Designing a minibinder against a ferritin/DPS domain-containing protein

The surface this binder covers is a patchwork of helices and loops, with a cluster of histidines, several aromatic and aliphatic side chains, and a scattering of charges. It belongs to a ferritin/DPS domain-containing protein from Agrilactobacillus, and the binder is a helical minibinder of 63 residues. All structures and outcomes here are computed, so every statement about binding is a prediction from a modeled interface.

Target sequence: MDKETIATLFEKEQTKSEQDHHTPTVGAMITHVLANLKFQSFKLEQYGWYASAHNELFQSIYAANQKSYFTVAEKMLDNGELVPTTVAEMQDYTFLEESGSHKYWPVDDMLKDTVLDFKKSQRFIKLAVQLAQKQANPVLEIAMVQLLSQNQHMIYKVEQVLGYAVPLEDED

Starting binder: MKLWDLLRAVAKLYDNGEDEKALELFDKVIKESKSGFTIDNAYYFKQAFKEGEIDQIREVVSN

Structure prediction before any mutation:
């Protein structure tokens, strides 16, 4: 495959990606879900290394999150969808915020932040389930329902450690 | 403008019967935002708004 053919394929991908991300499709929504999962993994890795307590909890959530990320990406590919593959795309498509300064947080702040990330992401996972149903896409619907179930389990586990339910604020 | 701020403002405009201003606000955010997340979701919720599905918007901004 020559350079002109590769460039044409990439230009076609960029055009389709632009259209998909500006169109209410289940694939476009799942691209944002994937970006959130990737950024959650960065944050969970940081917390698993630097937290004053509960490192094994953060590490177990990280491992489950990585498995979910690969499963969802595989189902996108099985369904003929393209998935984002660069840091720039992940950063552009996530709403999650991260900072190297968060390693100095008290562990309770790390736990709260983790719950908030899951609760905010859950809203968009639910939208992806709804879109998959509306668009008659059972493969992507099942993938999003399974992710939703895992997400709810993670919220439960972390809130059991905190001892209270973290209220969701209306912010990005 | 962040997505949550947009959706809350749109819900208020809808409650006041100001549908045209709500659509203009969606378009302003789509044009001005530097966040792919915000732009793409503004397109999604603009379409939901036009289809009369205000409950989707309310659900995202409620606790």
């Amino acid at each position: 495959m020559d350079k002109e053919t590769i460039a044409t394929l990439f230009e076609k991908e960029q055009t389709k990606s632009e259209q998909d991300h500006h169109t209410p499709t289940v694939g476009a929504m799942i691209t944002h879900v994937l970006a959130n999962l990737k950024f959650q993994s960065f944050k969970l890795e940081q917390y698993g290394w630097y937290a004053s307590a509960h490192n094994e909890l953060f590490q177990s959530i990280y491992a489950a999150n990585q498995k979910s990320y690969f499963t969802v990406a595989e189902k996108m590919l099985d369904n003929g969808e393209l998935v984002p593959t660069t840091v720039a795309e992940m950063q552009d498509y996530t709403f999650l915020e991260e900072s190297g300064s968060h390693k100095y947080w008290p562990v309770d702040d790390m736990l709260k932040d983790t719950v908030l990330d899951f609760k905010k992401s859950q809203r968009f996972i639910k939208l992806a389930v709804q879109l998959a149903q509306k668009q008659a896409n059972p493969v992507l619907e099942i993938a999003m329902v399974q992710l939703l179930s895992q997400n709810q389990h993670m919220i439960y586990k972390v809130e059991q450690v905190l001892g209270y339910a973290v209220p969701l604020e209306d912010e990005d | 403008m962040k997505l949550w701020d947009l959706l809350r403002a749109v819900a208020k405009l809808y409650d006041n019967g100001e549908d045209e201003k709500a659509l203009e606000l969606f378009d302003k955010v789509i044009k001005e935002s530097k966040s792919g997340f915000t732009i793409d979701n503004a397109y999604y919720f603009k379409q939901a708004f036009k289809e009369g599905e205000i409950d989707q918007i309310r659900e995202v901004v409620s606790n």

Much of the starting interface runs along the binder's third helix. There, F37 lies against the target's H32, T94, F95 and F124, D40 hydrogen bonds to the target's H21 and H32, and Y44 covers the target's P24, M29, L127 and L131. The binder's N-terminal residues reach the target's E97, F124 and D170, and its fourth helix passes the target's R123. Each trial makes one or two mutations in the best design so far, called the template, and is compared with it.

The first trial is V60I, and predicted binding goes up. In the binder's fourth helix, V60 offers only a backbone hydrogen bond to the target's R123. Isoleucine keeps that bond and also packs against R123 and F124. Its extra carbon probably lets it reach nonpolar surface that valine falls short of, including the hydrocarbon stem of the arginine. I60 joins the template.

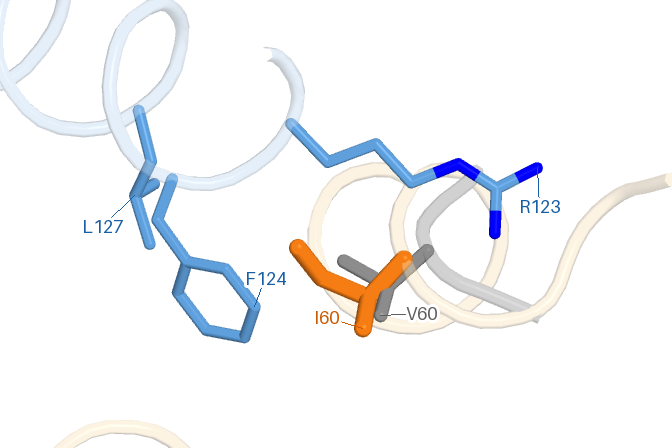
V60I beside the target's R123, F124 and L127, with the old side chain in gray, the new one in orange and target residues in blue. The close-ups each come from a single predicted structure, whose polar contacts are dashed; some don't hold up in repeat predictions, and the text doesn't count them.

The verdict on E53Q is reduced predicted binding. E53, also in the fourth helix, forms a salt bridge with the target's K134. Glutamine has a similar shape but no charge, and it only grazes the lysine. The binder's E51 loses its own bridge to K134 too, which suggests that the two glutamates hold this edge of the interface together. The template keeps E53.

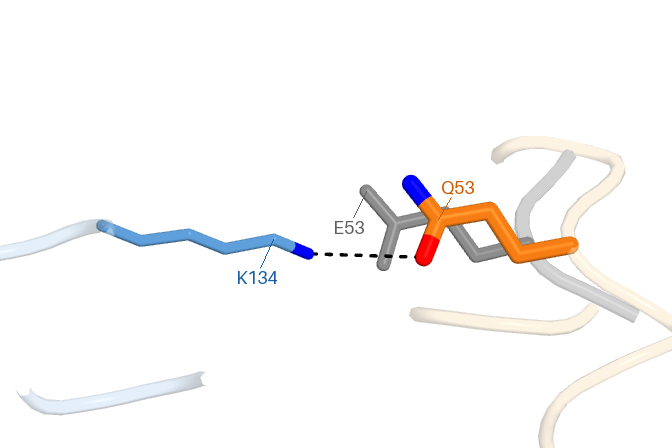
E53Q and the target's K134.

When D40K and V61D are introduced into the template, predicted binding is greatly weakened. The variant has no reliable modeled pose, so there are no new contacts to read. A long, positive lysine is an unlikely substitute for an aspartate that hydrogen bonds to the target's H21 and H32. V61 only brushes the target's R123, but an aspartate there might disturb the fourth helix. Either mutation could be responsible, and both are dropped.

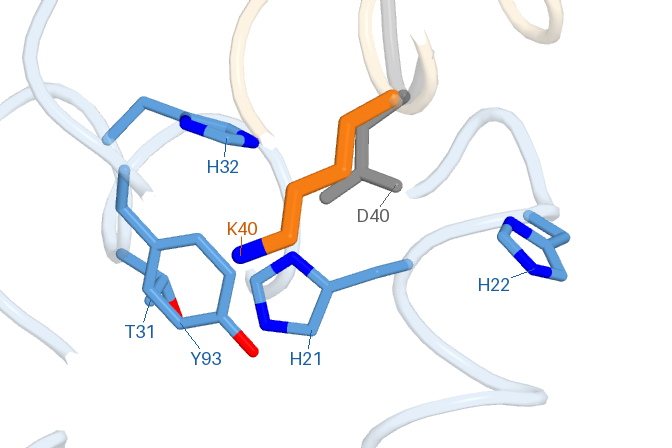
D40K, laid onto the earlier design's pose, near the target's H21, H22, H32 and Y93.

Next come K34D and F37I, and predicted binding goes down sharply. Again the binder cannot be placed with confidence. In the template, F37 nestles among the target's H32, Y93, T94, F95 and F124, a space that a short, branched isoleucine may fill poorly. K34D, meanwhile, puts a negative charge in a binder loop close to the target's acidic D92. The two effects cannot be separated, and neither mutation stays.

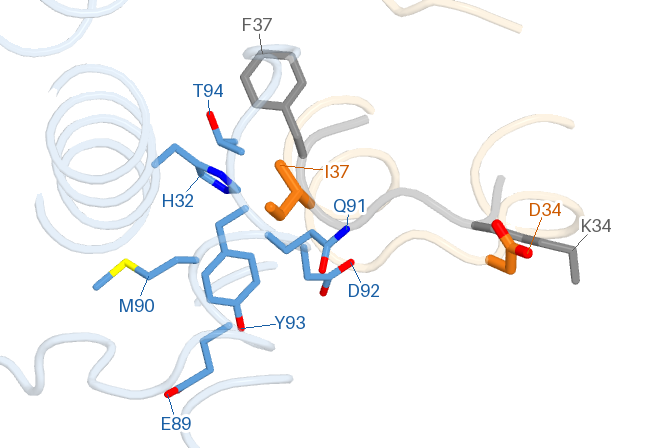
F37I and K34D, laid onto the earlier design's pose, near the target's H32, D92, Y93 and T94.

For F37Y, the verdict is greatly reduced predicted binding. A single added hydroxyl is enough to leave the model without a trustworthy pose. The likely reading is that the target's pocket fits phenylalanine closely, with no room or no well-placed partner for an oxygen at the ring's tip. F37 stays.

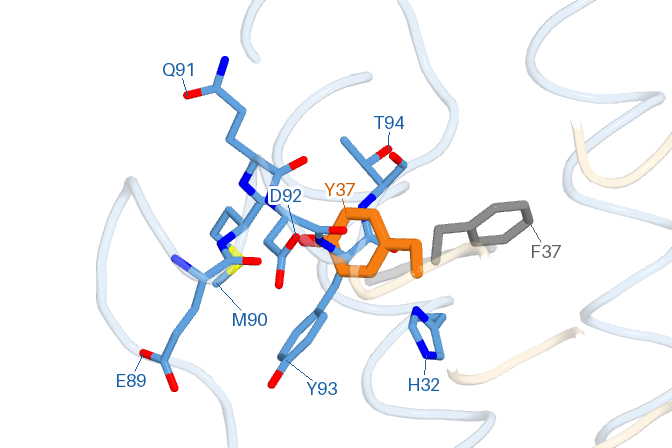
F37Y, laid onto the earlier design's pose, near the target's H32, D92, Y93 and T94.

With Y44M and S62Q in the template, predicted binding is much weaker, and no dependable pose emerges. Y44 spreads its ring over the target's P24, M29, L127 and L131, which a narrow, flexible methionine may struggle to cover. S62 bonds to the target's R123 through backbone, something glutamine could in principle preserve. That makes Y44M the more natural suspect, though the pair does not prove it. Both are discarded.

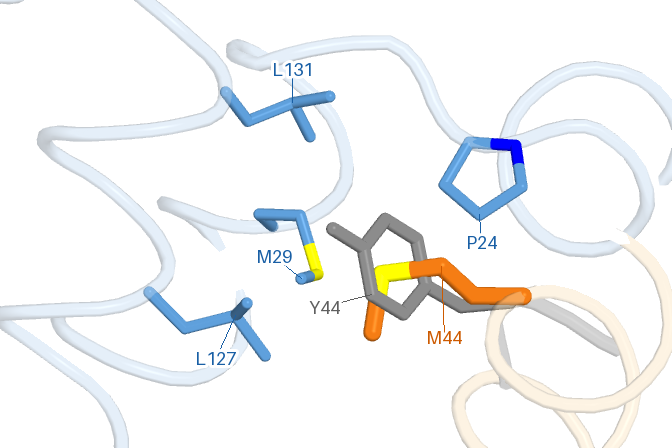
Y44M with the target's P24, M29, L127 and L131.

On to N41M, where predicted binding goes up. N41 sits in the third helix, one turn from F37, and makes only glancing contact with the target's M29, H32 and F124. Methionine packs against each of them. A longer, nonpolar side chain seems to suit this largely greasy recess better than a short amide does. M41 is carried forward.

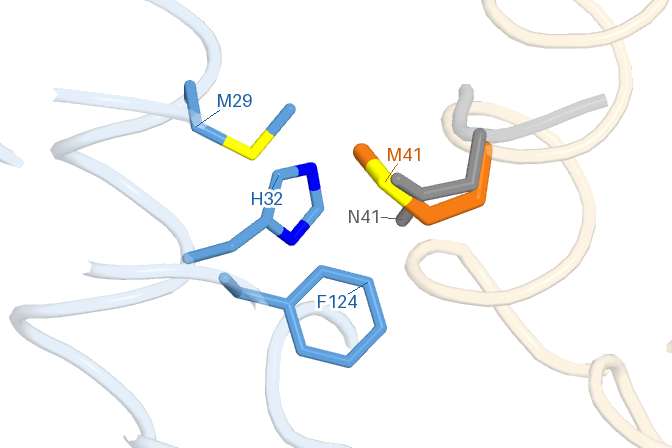
N41M with the target's M29, H32 and F124.

The verdict on D40Q with Q56L is a large drop in predicted binding. Glutamine at position 40 still lies against the target's H21 and H32, but it loses the hydrogen bond to H21. In the fourth helix, L56 only skims the target's L127 and Q130, hardly more than Q56 does. Elsewhere, the binder's W4 comes off the target's F95, and I60 comes off F124. The lost bond is a plausible cause, although Q56L may share the blame. The template is unchanged.

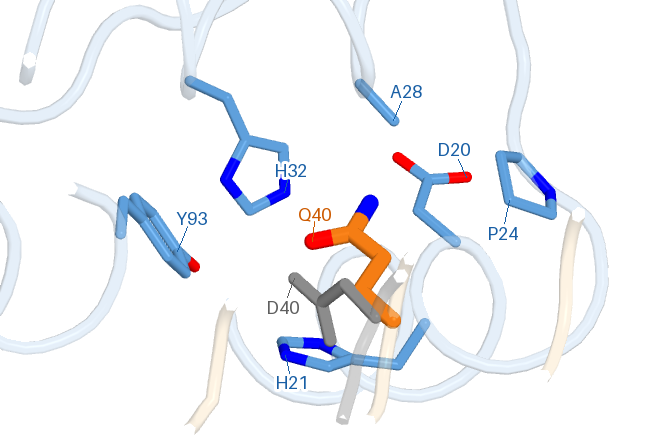
D40Q with the target's H21, P24, H32 and Y93.

When F37L and E59D are introduced, predicted binding is weakened. Leucine keeps the backbone hydrogen bond to the target's D92 and still meets H32, F95 and F124, but it gives up Y93 and T94. D59 loses the faint touch that E59 has with the target's R123. The binder's N-terminus shifts as well: W4 gains R123, but K2 loses its salt bridge to E97, and L3 and W4 leave F124. An underfilled pocket would fit this result, though E59D may contribute. Neither is kept.

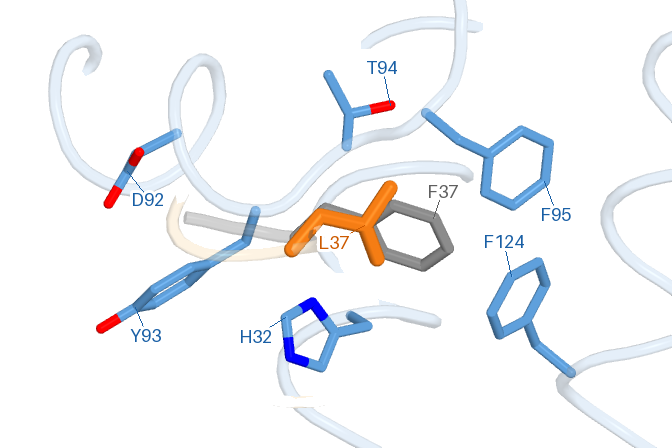
F37L with the target's H32, Y93, T94, F95 and F124.

With D40E alone, predicted binding goes down. Glutamate preserves the charge and still rests on the target's H21 and H32, yet it hydrogen bonds only to H21. This mirrors the earlier glutamine, which bonds only to H32. Aspartate appears to have just the length needed to engage both histidines, so D40 remains.

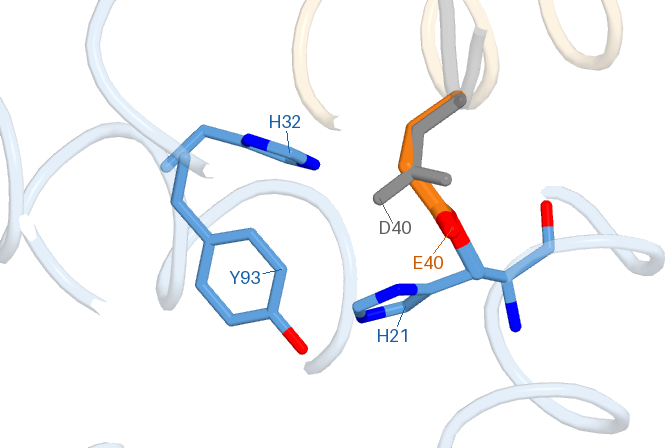
D40E with the target's H21, H32 and Y93.

The verdict on F37Q with Y43F is reduced predicted binding. Q37 retains the backbone bond to the target's D92 and most of the pocket contacts, but it does not reach F124. In the same helix, F43 stays on the target's H22 while losing the contact Y43 has with H21. The binder's L3 and I60 also part from F124, and the bridge from K2 to E97 disappears. Thinner packing around F124 may explain the decline, but neither mutation is isolated, and both are set aside.

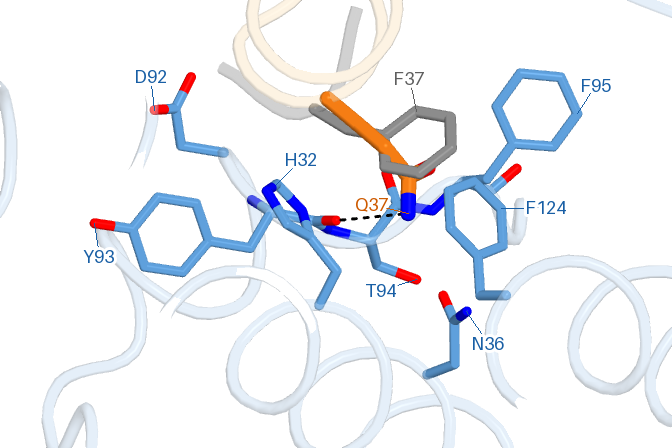
F37Q with the target's H32, Y93, T94, F95 and F124.

When I39V and Q47T enter the template, predicted binding is improved. Both positions are in the third helix, and neither has a stable contact with the target beforehand. Afterward, V39 lightly touches the target's H22, and T47 lightly touches T23. Such faint contacts do not explain the gain or show which mutation matters. Both are carried forward.

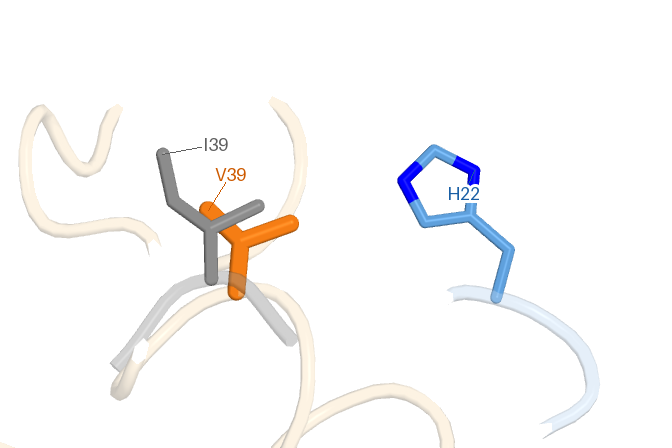
I39V and the target's H22.

Now F37W is paired with D40E, and predicted binding goes down steeply. Tryptophan keeps the target's Y93, T94, F95 and F124 but loses H32. E40 also leaves H32, moves its hydrogen bonding to H22, and comes near the like charge of the target's E18. The binder's W4 trades F95 for R123 and D170, and Y44 picks up T23, while K2 loses its salt bridge and G36 its backbone-to-backbone bond with D92. The bulky ring may be pushing the helix out of position, but D40E is already unfavorable alone. Both are rejected.

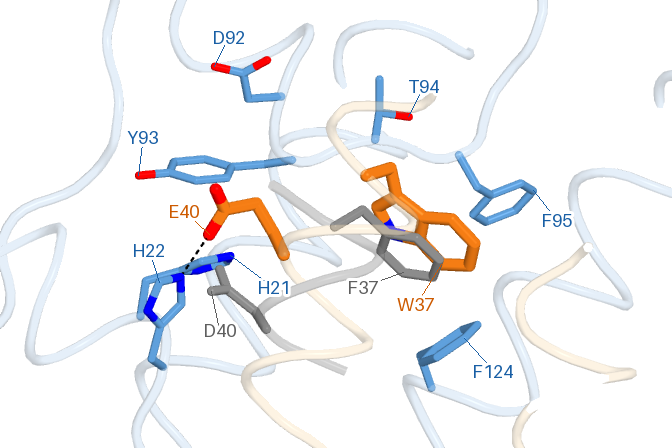
F37W and D40E with the target's H21, H22, D92, Y93, F95 and F124.

The verdict on F45L with S62A is greatly improved predicted binding. F45, in the third helix, rests on the target's L127, and S62, in the fourth, has a backbone hydrogen bond to R123. Neither replacement holds a lasting contact with the target. Instead, the binder's N-terminus rearranges. W4 leaves F95 and settles on R123 and L127, L3 moves from F124 to F95, and K2 loses its bridge to E97. The smaller leucine may make room for W4 on L127, and alanine may steady the fourth helix, but the credit belongs to the pair. Both join the template.

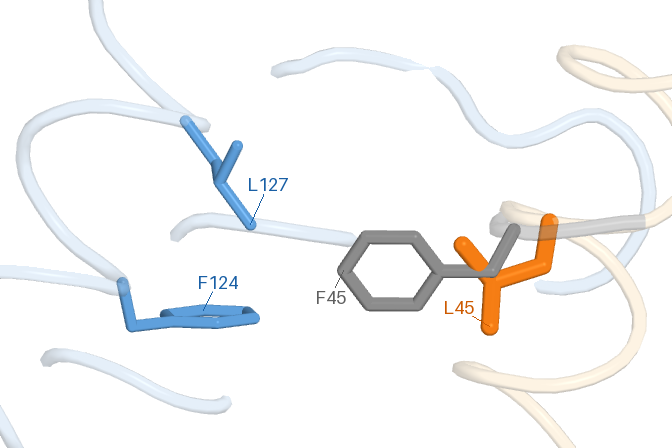
F45L with the target's F124 and L127.

When V39I is introduced, restoring the original residue, predicted binding is left essentially unchanged. The slight contact with the target's H22 vanishes at no clear cost. This hints that Q47T supplied the earlier gain, although the template has changed since then. V39 stays.

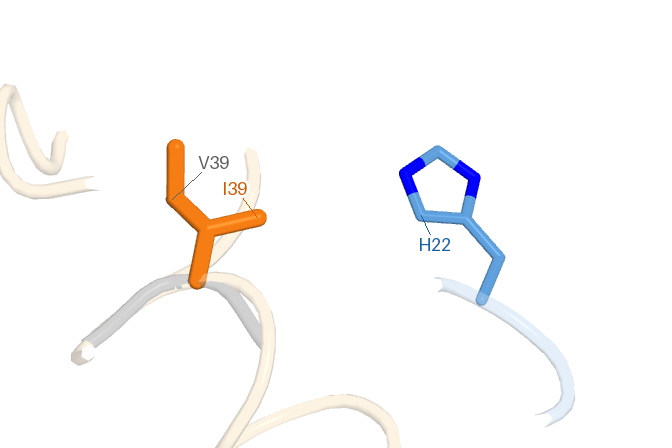
V39I and the target's H22.

With F37K, predicted binding goes down sharply, and the model finds no convincing pose. In the template, F37 is surrounded by the target's H32, Y93, F95 and F124. Lysine lacks the flat ring that seems to fit there, and it would probably have to bury a charge. The template keeps F37.

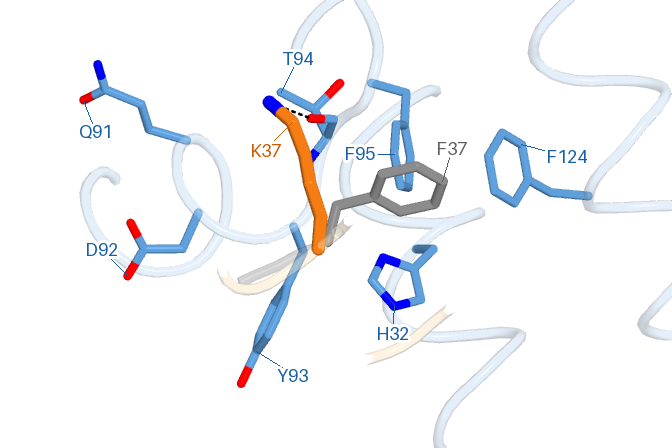
F37K, laid onto the earlier design's pose, near the target's H32, Y93, F95 and F124.

The best design overall carries I39V, N41M, F45L, Q47T, V60I and S62A. It is predicted to bind far better than the starting binder, and its interface is modeled with confidence.

Final binder: MKLWDLLRAVAKLYDNGEDEKALELFDKVIKESKSGFTVDMAYYLKTAFKEGEIDQIREIVAN

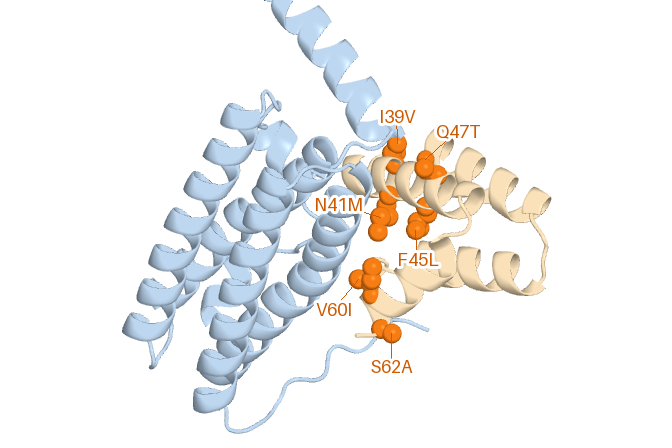
The final complex, with the target in pale blue, the binder in pale orange and side chains that differ from the start as orange spheres.

For this target, the predictions favor a binder anchored by its third helix. Position 37 wants phenylalanine among the target's H32, Y93, F95 and F124, and position 40 wants aspartate between the target's H21 and H32. Methionine suits position 41, against the target's F124. Tyrosine is the safer choice at 44, over the target's P24 and M29, though it was only replaced as part of a pair. In the final model, the binder's T47 adds a hydrogen bond to the backbone of the target's T23.

Around that anchor, the predictions favor nonpolar cover for the target's L127, supplied by the binder's W4, I57, I60 and V61, with leucine at 45 and alanine at 62 taken together. They also favor glutamates at 51 and 53, facing the target's K134. Position 39 accepts valine or isoleucine. The changes to avoid are neutralizing E53, lengthening D40 and replacing F37, where even a close chemical relative is predicted to weaken binding.